Biochemist: A loop phenylalanine stands out at this site on the target, a bacterial ferrous iron transporter FeoA-like domain-containing protein. The binder is an antibody Fv.

Target: MKSLLEIPAHTTVKIISVSGGKGSRRILAQLGMGIGSMIKIKRNAPFAGPLLIENHGASVAIGRGVAAKIMVEEI

Starting Fv: VH: EVQLVESGPGLVKPSETLSLTCTVSRFSISNQGWTWIRQPPGKGLEWIGGILDSGNAAYSSWAKSRVTISVDTSKNQFSLKLSSVTAADTAVYYCARAGSIDSDGSYEFDLWGQGTLVTVSS VL: DIQMTQSPSSLSASVGDRVTITCQSIKSISSSSVGWYQQKPGKAPKLLIYEATKLHSGVPSRFSGSGSGTDFTLTISSLQPEDFATYYCAGEDRASGTWTFGQGTKVEIK

This is the structural model for those sequences.
């Protein structure tokens, strides 16, 4: 089980847990994601830029602070 | 032909500000990351910081209090300002691209300028 | 900032030798952000390996990278005269967006 920030680009993962309380889970829920969601890493913007992921064909940007709290399993 | 060129004064007095510009040619500065790396004489590479064309920047912990990196998209340039220099800041300064090697994946320092020596001396 | 430690600091080798250089980070990092760089005296570094294992365009196939987590390796399968240089690993702490180079490994002719 790894943090979402550790996952290489072009990798599909499943969200296993979210640390950091209601704020982090609310942000994910607003983006249509939660525990059990299958997402793909598309791009990591350098220099503390956002993580770009794909959820059900849609591209979503996630700040690195939130991404650090998302624990995933590679498929 | 050189695609990134560092320019600026080669000699800076202690306590003053080191100011360098990297001019990018034959590439758009947009949608890429840009970084400054230095190398003190006889020593290894030291990452200073980097910036996106959007203005989002990250700095090494030692650089945060003294360094500003800026982008000027209209001139296709990015710059380094390092304040309050001492002899320890004498180094070759490189600018580099933090480019996406794959179409939408990872970034690495894939294109470097030739470097410019900056000496901090009275 | 993460700490990247290379081993060895220097080595002497002959043409044709197999050379292995290791790089260790203090904490686990994404292989996506791990690169290996070659620098010859008086010149800017060149990217050799990106994403820990992938060969950059124009780099000879005798260069290879491996590793994940905290431990990464650059291998030169059969050292050539043009390979005598200093090699650096680099990696990113994705939480802070900061990068660190290893201290370098000088490969010298025996």

Numbering is sequential along each chain, and binder residues are marked VH or VL. What surrounds that phenylalanine?

Structural biologist: Target F47 sits among VH T35, W47, A58, A98 and F109 and VL W99. Nearby, the light-chain loops meet target L5 to A9 and the helical R64. All structures here are predicted, and every verdict on binding is computed from them rather than measured.

Biochemist: Take VH N56L+D104Q+Y107F with VL S30K. VH N56 hydrogen-bonds to the target F47 backbone, VH D104 to H10, VH Y107 covers N44 to P46, and VL S30 touches E6. Is the variant expected to keep, gain or lose binding?

Structural biologist: Likely to keep it, though its placement is too uncertain to say why. The starting design remains the parent sequence.

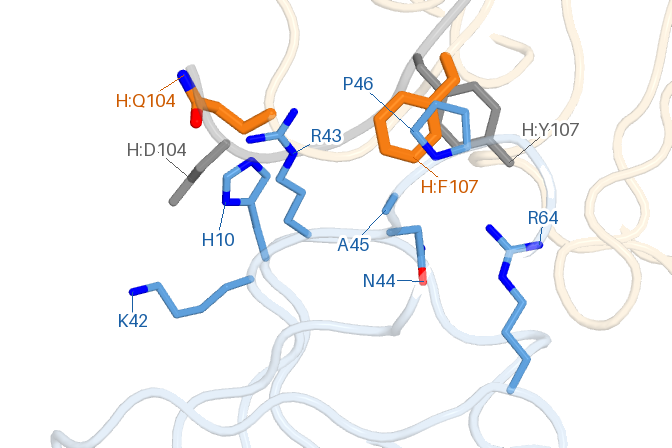
VH Y107F+D104Q overlaid on the parent pose near H10, N44 and P46, with old side chains gray, new ones orange and target residues blue. Throughout, dashed lines are the polar contacts of just the one model drawn; a bond that most other predictions lack is treated as absent in the text.

Biochemist: Is VH G50W+D104Y with VL E92Y+A95W an upgrade or a downgrade? VH G50 grazes target F47, VH D104 bonds to H10, VL E92 forms a salt bridge with R64, and VL A95 brushes L5.

Structural biologist: A predicted downgrade, without a reliable pose. So many new aromatic rings may crowd the interface, but none can be blamed individually.

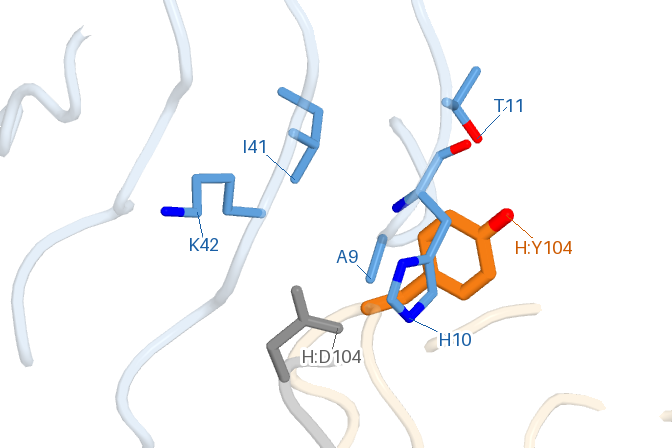
VH D104Y overlaid near target A9, H10 and K42.

Biochemist: VH G105, in CDR-H3, skims target A9, H10 and K42 to N44, while VL S30 touches E6. How does VH G105L with VL S30A affect the bound state?

Structural biologist: Its predicted stability is about unaltered. The leucine reaches I7 and N44, and the alanine still meets E6. However, VL S32 loses P8 and A9, and VL R94 its bond to the I7 backbone, so gains and losses may cancel.

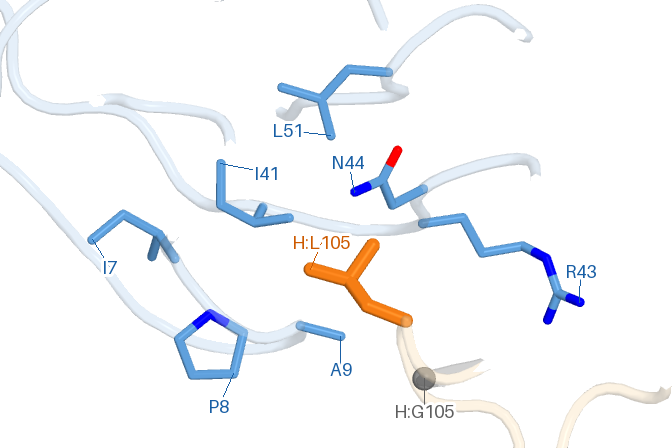
VH G105L near target I7 and N44, with the parent overlaid.

Biochemist: Is VH I51R with VL S31E a stronger or weaker binder than the parent sequence? The old residues only graze target F47 and P8, respectively.

Structural biologist: Computed to be about on par. Neither new charge finds a partner on the target, and VH N56 and VL S32 lose their hydrogen bonds to its backbone at no evident cost.

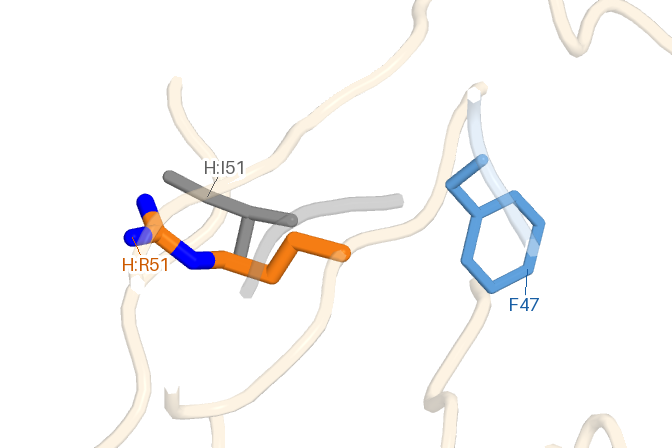
VH I51R with target F47.

Biochemist: Would VH T35F+L52I+Y107W with VL G97F hurt the grip? VH T35 lines the pocket for target F47, VH L52 rests on P46, VH Y107 spans N44 to P46, and VL G97 skims F47, A48 and R64.

Structural biologist: Yes, it is predicted to weaken binding, and no dependable pose emerges. Larger rings around F47 could take up the room it needs.

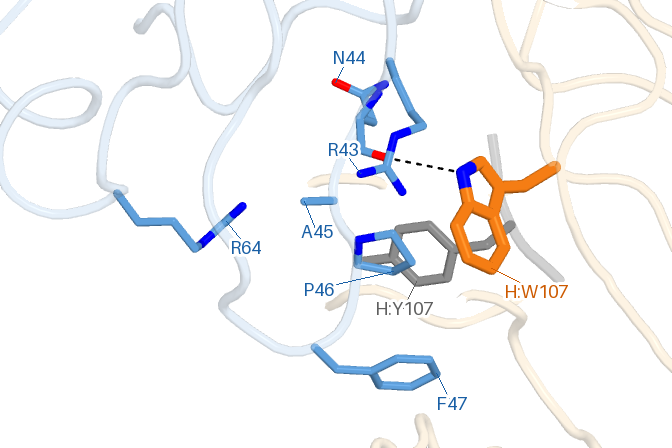
VH Y107W beside target N44, P46 and F47.

Biochemist: Consider VH N31I+A57V with VL S30T+E92R. VH N31 has no stable contact, VH A57 brushes target F47, VL S30 meets E6, and VL E92 pairs with R64. Does it keep, gain or lose binding?

Structural biologist: Likely to lose it. The pose is unresolved, but an arginine facing R64 plausibly turns attraction into repulsion. The other mutations may contribute.

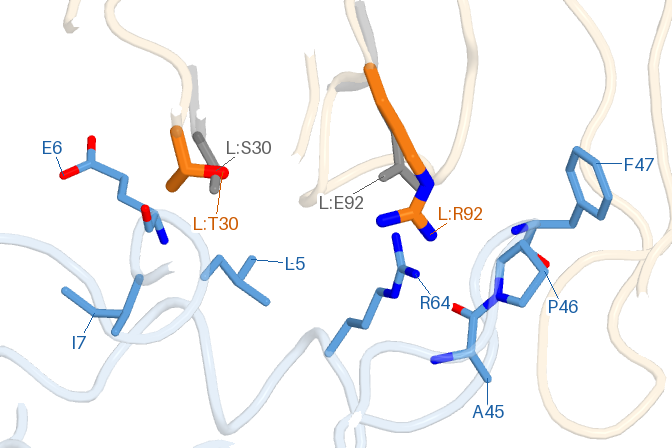
VL S30T+E92R overlaid near target E6 and R64.

Biochemist: VH G50 lies at the edge of target F47, and VH G105 skims the region around N44. Is VH G50E+G105L an upgrade or a downgrade?

Structural biologist: A computed downgrade, with uncertain geometry. VH G105L was tolerated earlier, so suspicion falls on the glutamate, which would put a charge beside a hydrophobic ring.

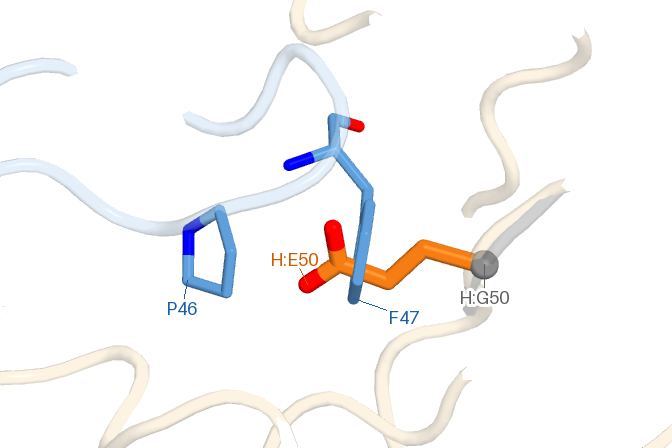
VH G50E overlaid near target P46 and F47.

Biochemist: What does VL V34I+R94Y do to the bound state? VL V34 makes no lasting contact. VL R94 bonds to the target's L5 and I7 backbone, lies against L5 and N44, and bonds to R64 through its own backbone.

Structural biologist: In the prediction, it is essentially unaltered. Tyrosine keeps the packing and the R64 bond, and a new hydrogen bond to N44 perhaps offsets those lost to L5 and I7. The isoleucine stays clear of the target.

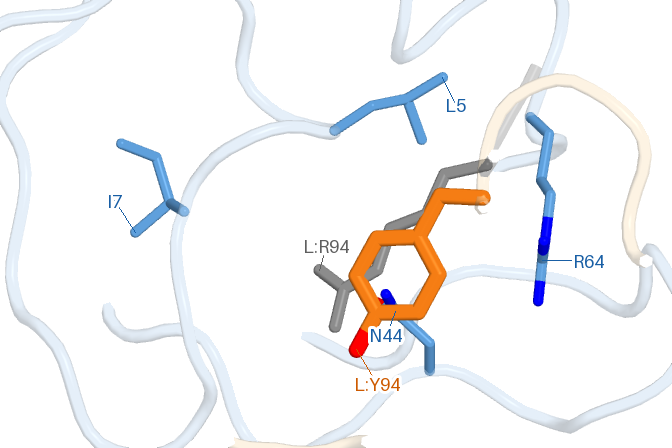
VL R94Y among target L5, I7, N44 and R64.

Biochemist: Is VH W34A+A98T+Y107L with VL E92S stronger or weaker? VH W34 grazes target F47, VH A98 presses against it, VH Y107 covers N44 to P46, and VL E92 pairs with R64.

Structural biologist: Predicted to be about level. The threonine touches P46 and F47, while the leucine keeps only P46. The salt bridge goes, along with hydrogen bonds to the I7, A9 and F47 backbone. That bridge therefore seems dispensable, at least in this combination.

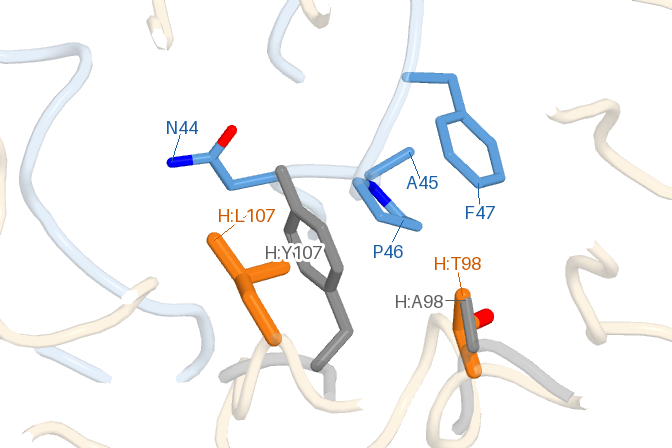
VH Y107L+A98T near target P46 and F47, with the parent overlaid.

Biochemist: Would VH T35L+G50E with VL S30A hurt the grip? Both VH positions border target F47, and the serine touches E6.

Structural biologist: Yes, weaker binding is expected, and the pose is in doubt. VL S30A was tolerated before, so bulk and charge in the F47 pocket are the likelier causes.

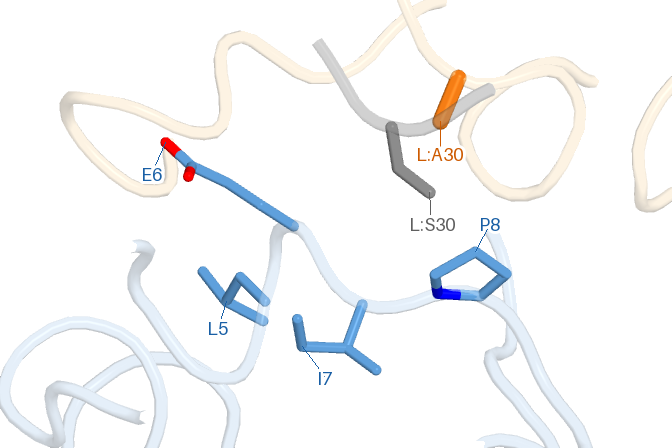
VL S30A beside target L5 and E6.

Biochemist: VH G50 grazes target F47, and VH F109 sits against it. Should VH G50N+F109M keep, gain or lose binding?

Structural biologist: Likely to lose it, with no trustworthy pose. Methionine removes an aromatic wall of the pocket. Also, every variant so far that replaces VH G50 fares worse, suggesting that space is tight there, although that position never changes alone.

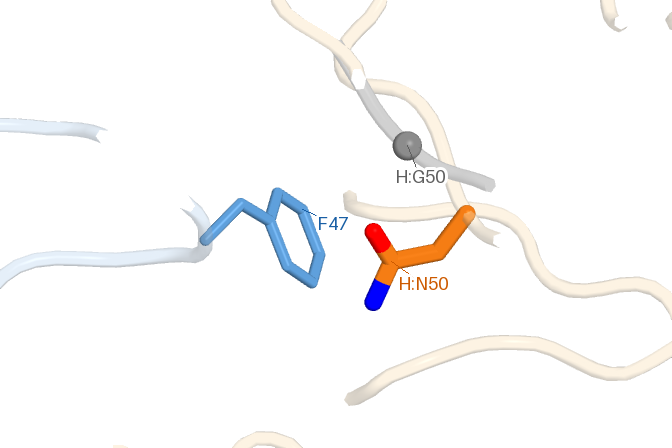
VH G50N with target F47.

Biochemist: Is VH L52A+S100E+I101G with VL S33Y an upgrade or a downgrade? VH L52 rests on target P46, and the others have no consistent contact.

Structural biologist: A predicted upgrade, and the new parent sequence. Alanine still meets P46, the tyrosine hydrogen-bonds to N44, and the glutamate just reaches R43, which gains a salt bridge with VH D53. VH N56 trades its F47 bond for contact with A48 and G49, while VL S32 loses its hold on P8 and A9. The smaller side chains may let the loops settle toward R43 and N44, but the credit is shared.

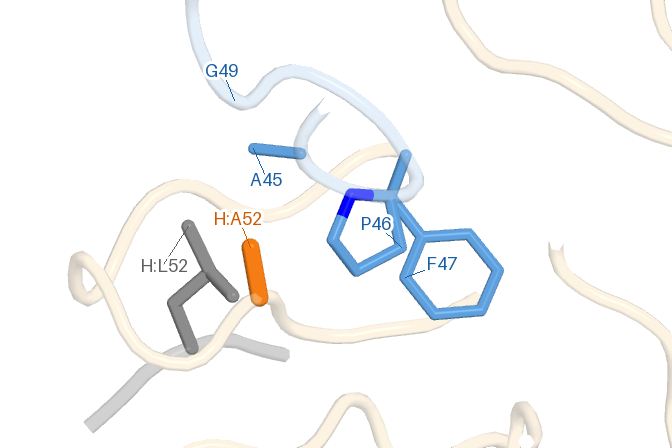
VH L52A near target P46, F47 and G49.

Biochemist: In that parent, VL S32 skims target E6 and P8, and VL A95 skims L5 and R64. How does VL S32P+A95R affect the bound state?

Structural biologist: It is predicted to be stabilised, so both mutations carry forward. Proline nestles against P8 and may stiffen CDR-L1, while the long arginine reaches helical A68. The added packing apparently outweighs losing the bridge between VH D53 and R43.

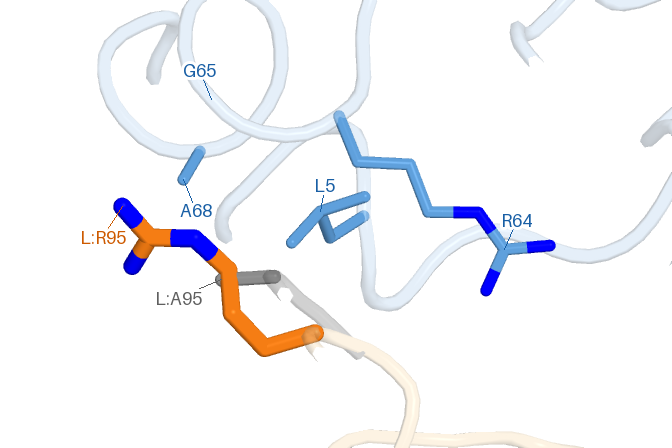
VL A95R near target L5, R64 and A68.

Biochemist: Is VH S103P+D104H with VL I29L stronger or weaker? VH S103 bonds through its backbone to target H10, VH D104 now only brushes H10, and VL I29 has no regular contact.

Structural biologist: Stronger in the prediction, and it becomes the parent sequence. Proline keeps the backbone bond, and histidine stays in light contact with H10. Leucine, branching farther out than isoleucine, meets L5 and E6, and VL S30 gains hydrogen bonds to E6, though VL R95 slips off A68. A closer fit against that helix is a plausible explanation.

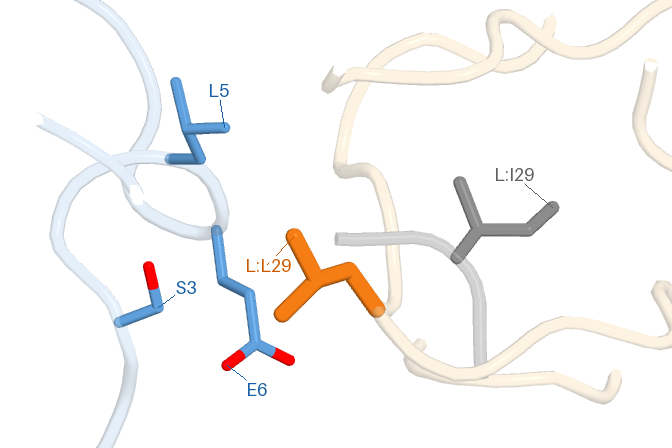
VL I29L near target L5 and E6, with the parent overlaid.

Biochemist: Would VH S106I with VL V34I hurt the grip? Neither old residue holds a contact with the target.

Structural biologist: No, it is expected to improve it, and both mutations are kept. Neither isoleucine engages the target, so the effect seems indirect, perhaps through loop shape. VH E100 now lies against N44 with a backbone-to-backbone hydrogen bond, and VH P103 rests on H10, while VH Y107 leaves A45. VL V34I brought no gain in its earlier pairing, but that was in a different parent.

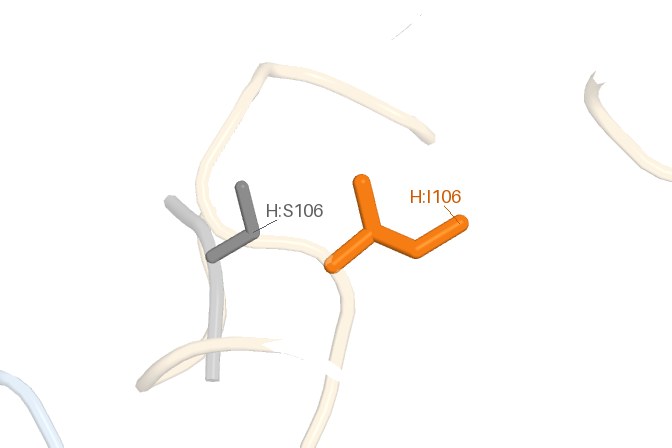
VH S106I, with no target residue close enough to be drawn.

Biochemist: VL S30 now touches target E6 and bonds to it through its backbone, and VL R95 lies against L5 and A68. Does VL S30A+R95P keep, gain or lose binding?

Structural biologist: Likely to lose it, so the parent sequence stands. Alanine only grazes L5 and E6, and proline keeps L5 but misses A68. VL L29 also leaves L5, and N44 loses packing with VH E100 while gaining it with VL R94. The hold on both helices seems to loosen.

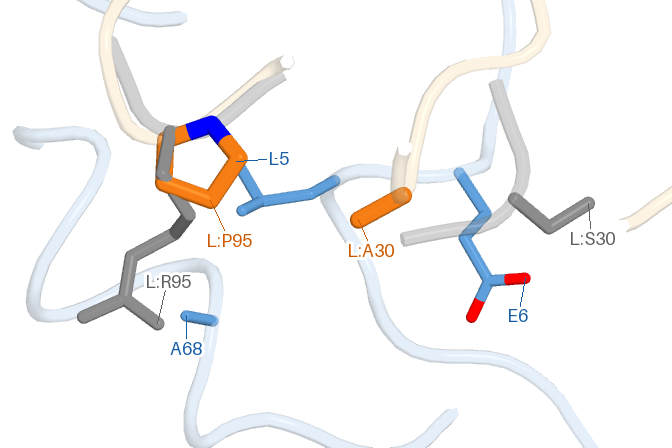
VL R95P+S30A near target L5, E6 and A68.

Biochemist: Which design comes out best overall?

Structural biologist: The one with VH L52A+S100E+I101G+S103P+D104H+S106I and VL I29L+S32P+S33Y+V34I+A95R. Its predicted binding is far better than the starting design's, and its interface is modelled with confidence.

Final Fv: VH: EVQLVESGPGLVKPSETLSLTCTVSRFSISNQGWTWIRQPPGKGLEWIGGIADSGNAAYSSWAKSRVTISVDTSKNQFSLKLSSVTAADTAVYYCARAGEGDPHGIYEFDLWGQGTLVTVSS VL: DIQMTQSPSSLSASVGDRVTITCQSIKSLSSPYIGWYQQKPGKAPKLLIYEATKLHSGVPSRFSGSGSGTDFTLTISSLQPEDFATYYCAGEDRRSGTWTFGQGTKVEIK

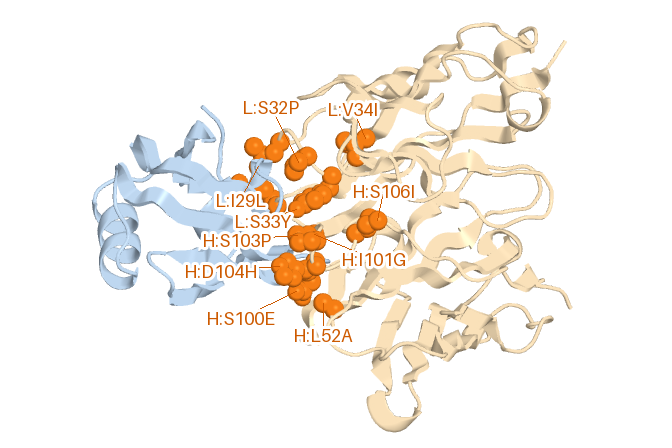
The final complex, with the target pale blue, the binder pale orange and side chains that differ from the start as orange spheres.

Biochemist: So what does this target want from a binder?

Structural biologist: The predictions favor leaving the pocket for target F47 intact, with small residues at VH T35, G50, A58 and A98 and aromatic walls from VH W47, VH F109 and VL W99. Beside it, VH A52 and Y107 cover P46.

Along the target's strand, they favor polar partners. VH E100 forms a salt bridge with R43 and pairs with the N44 backbone, VH H104 hydrogen-bonds to R43, and VL Y33 and R94 bond to N44. Target R64 takes a salt bridge from VL E92, although a variant with serine there holds level.

Elsewhere they favor close packing: leucine at VL 29 against target L5 and E6, serine at VL 30 bonding to E6, prolines at VL 32 and VH 103 against P8 and H10, and a long side chain at VL 95 reaching A68.

They disfavor bulk or charge around F47, arginine at VL 92 facing R64, and shortening VL 30 and 95 together. Because the mutations come in groups, each of these preferences remains an inference.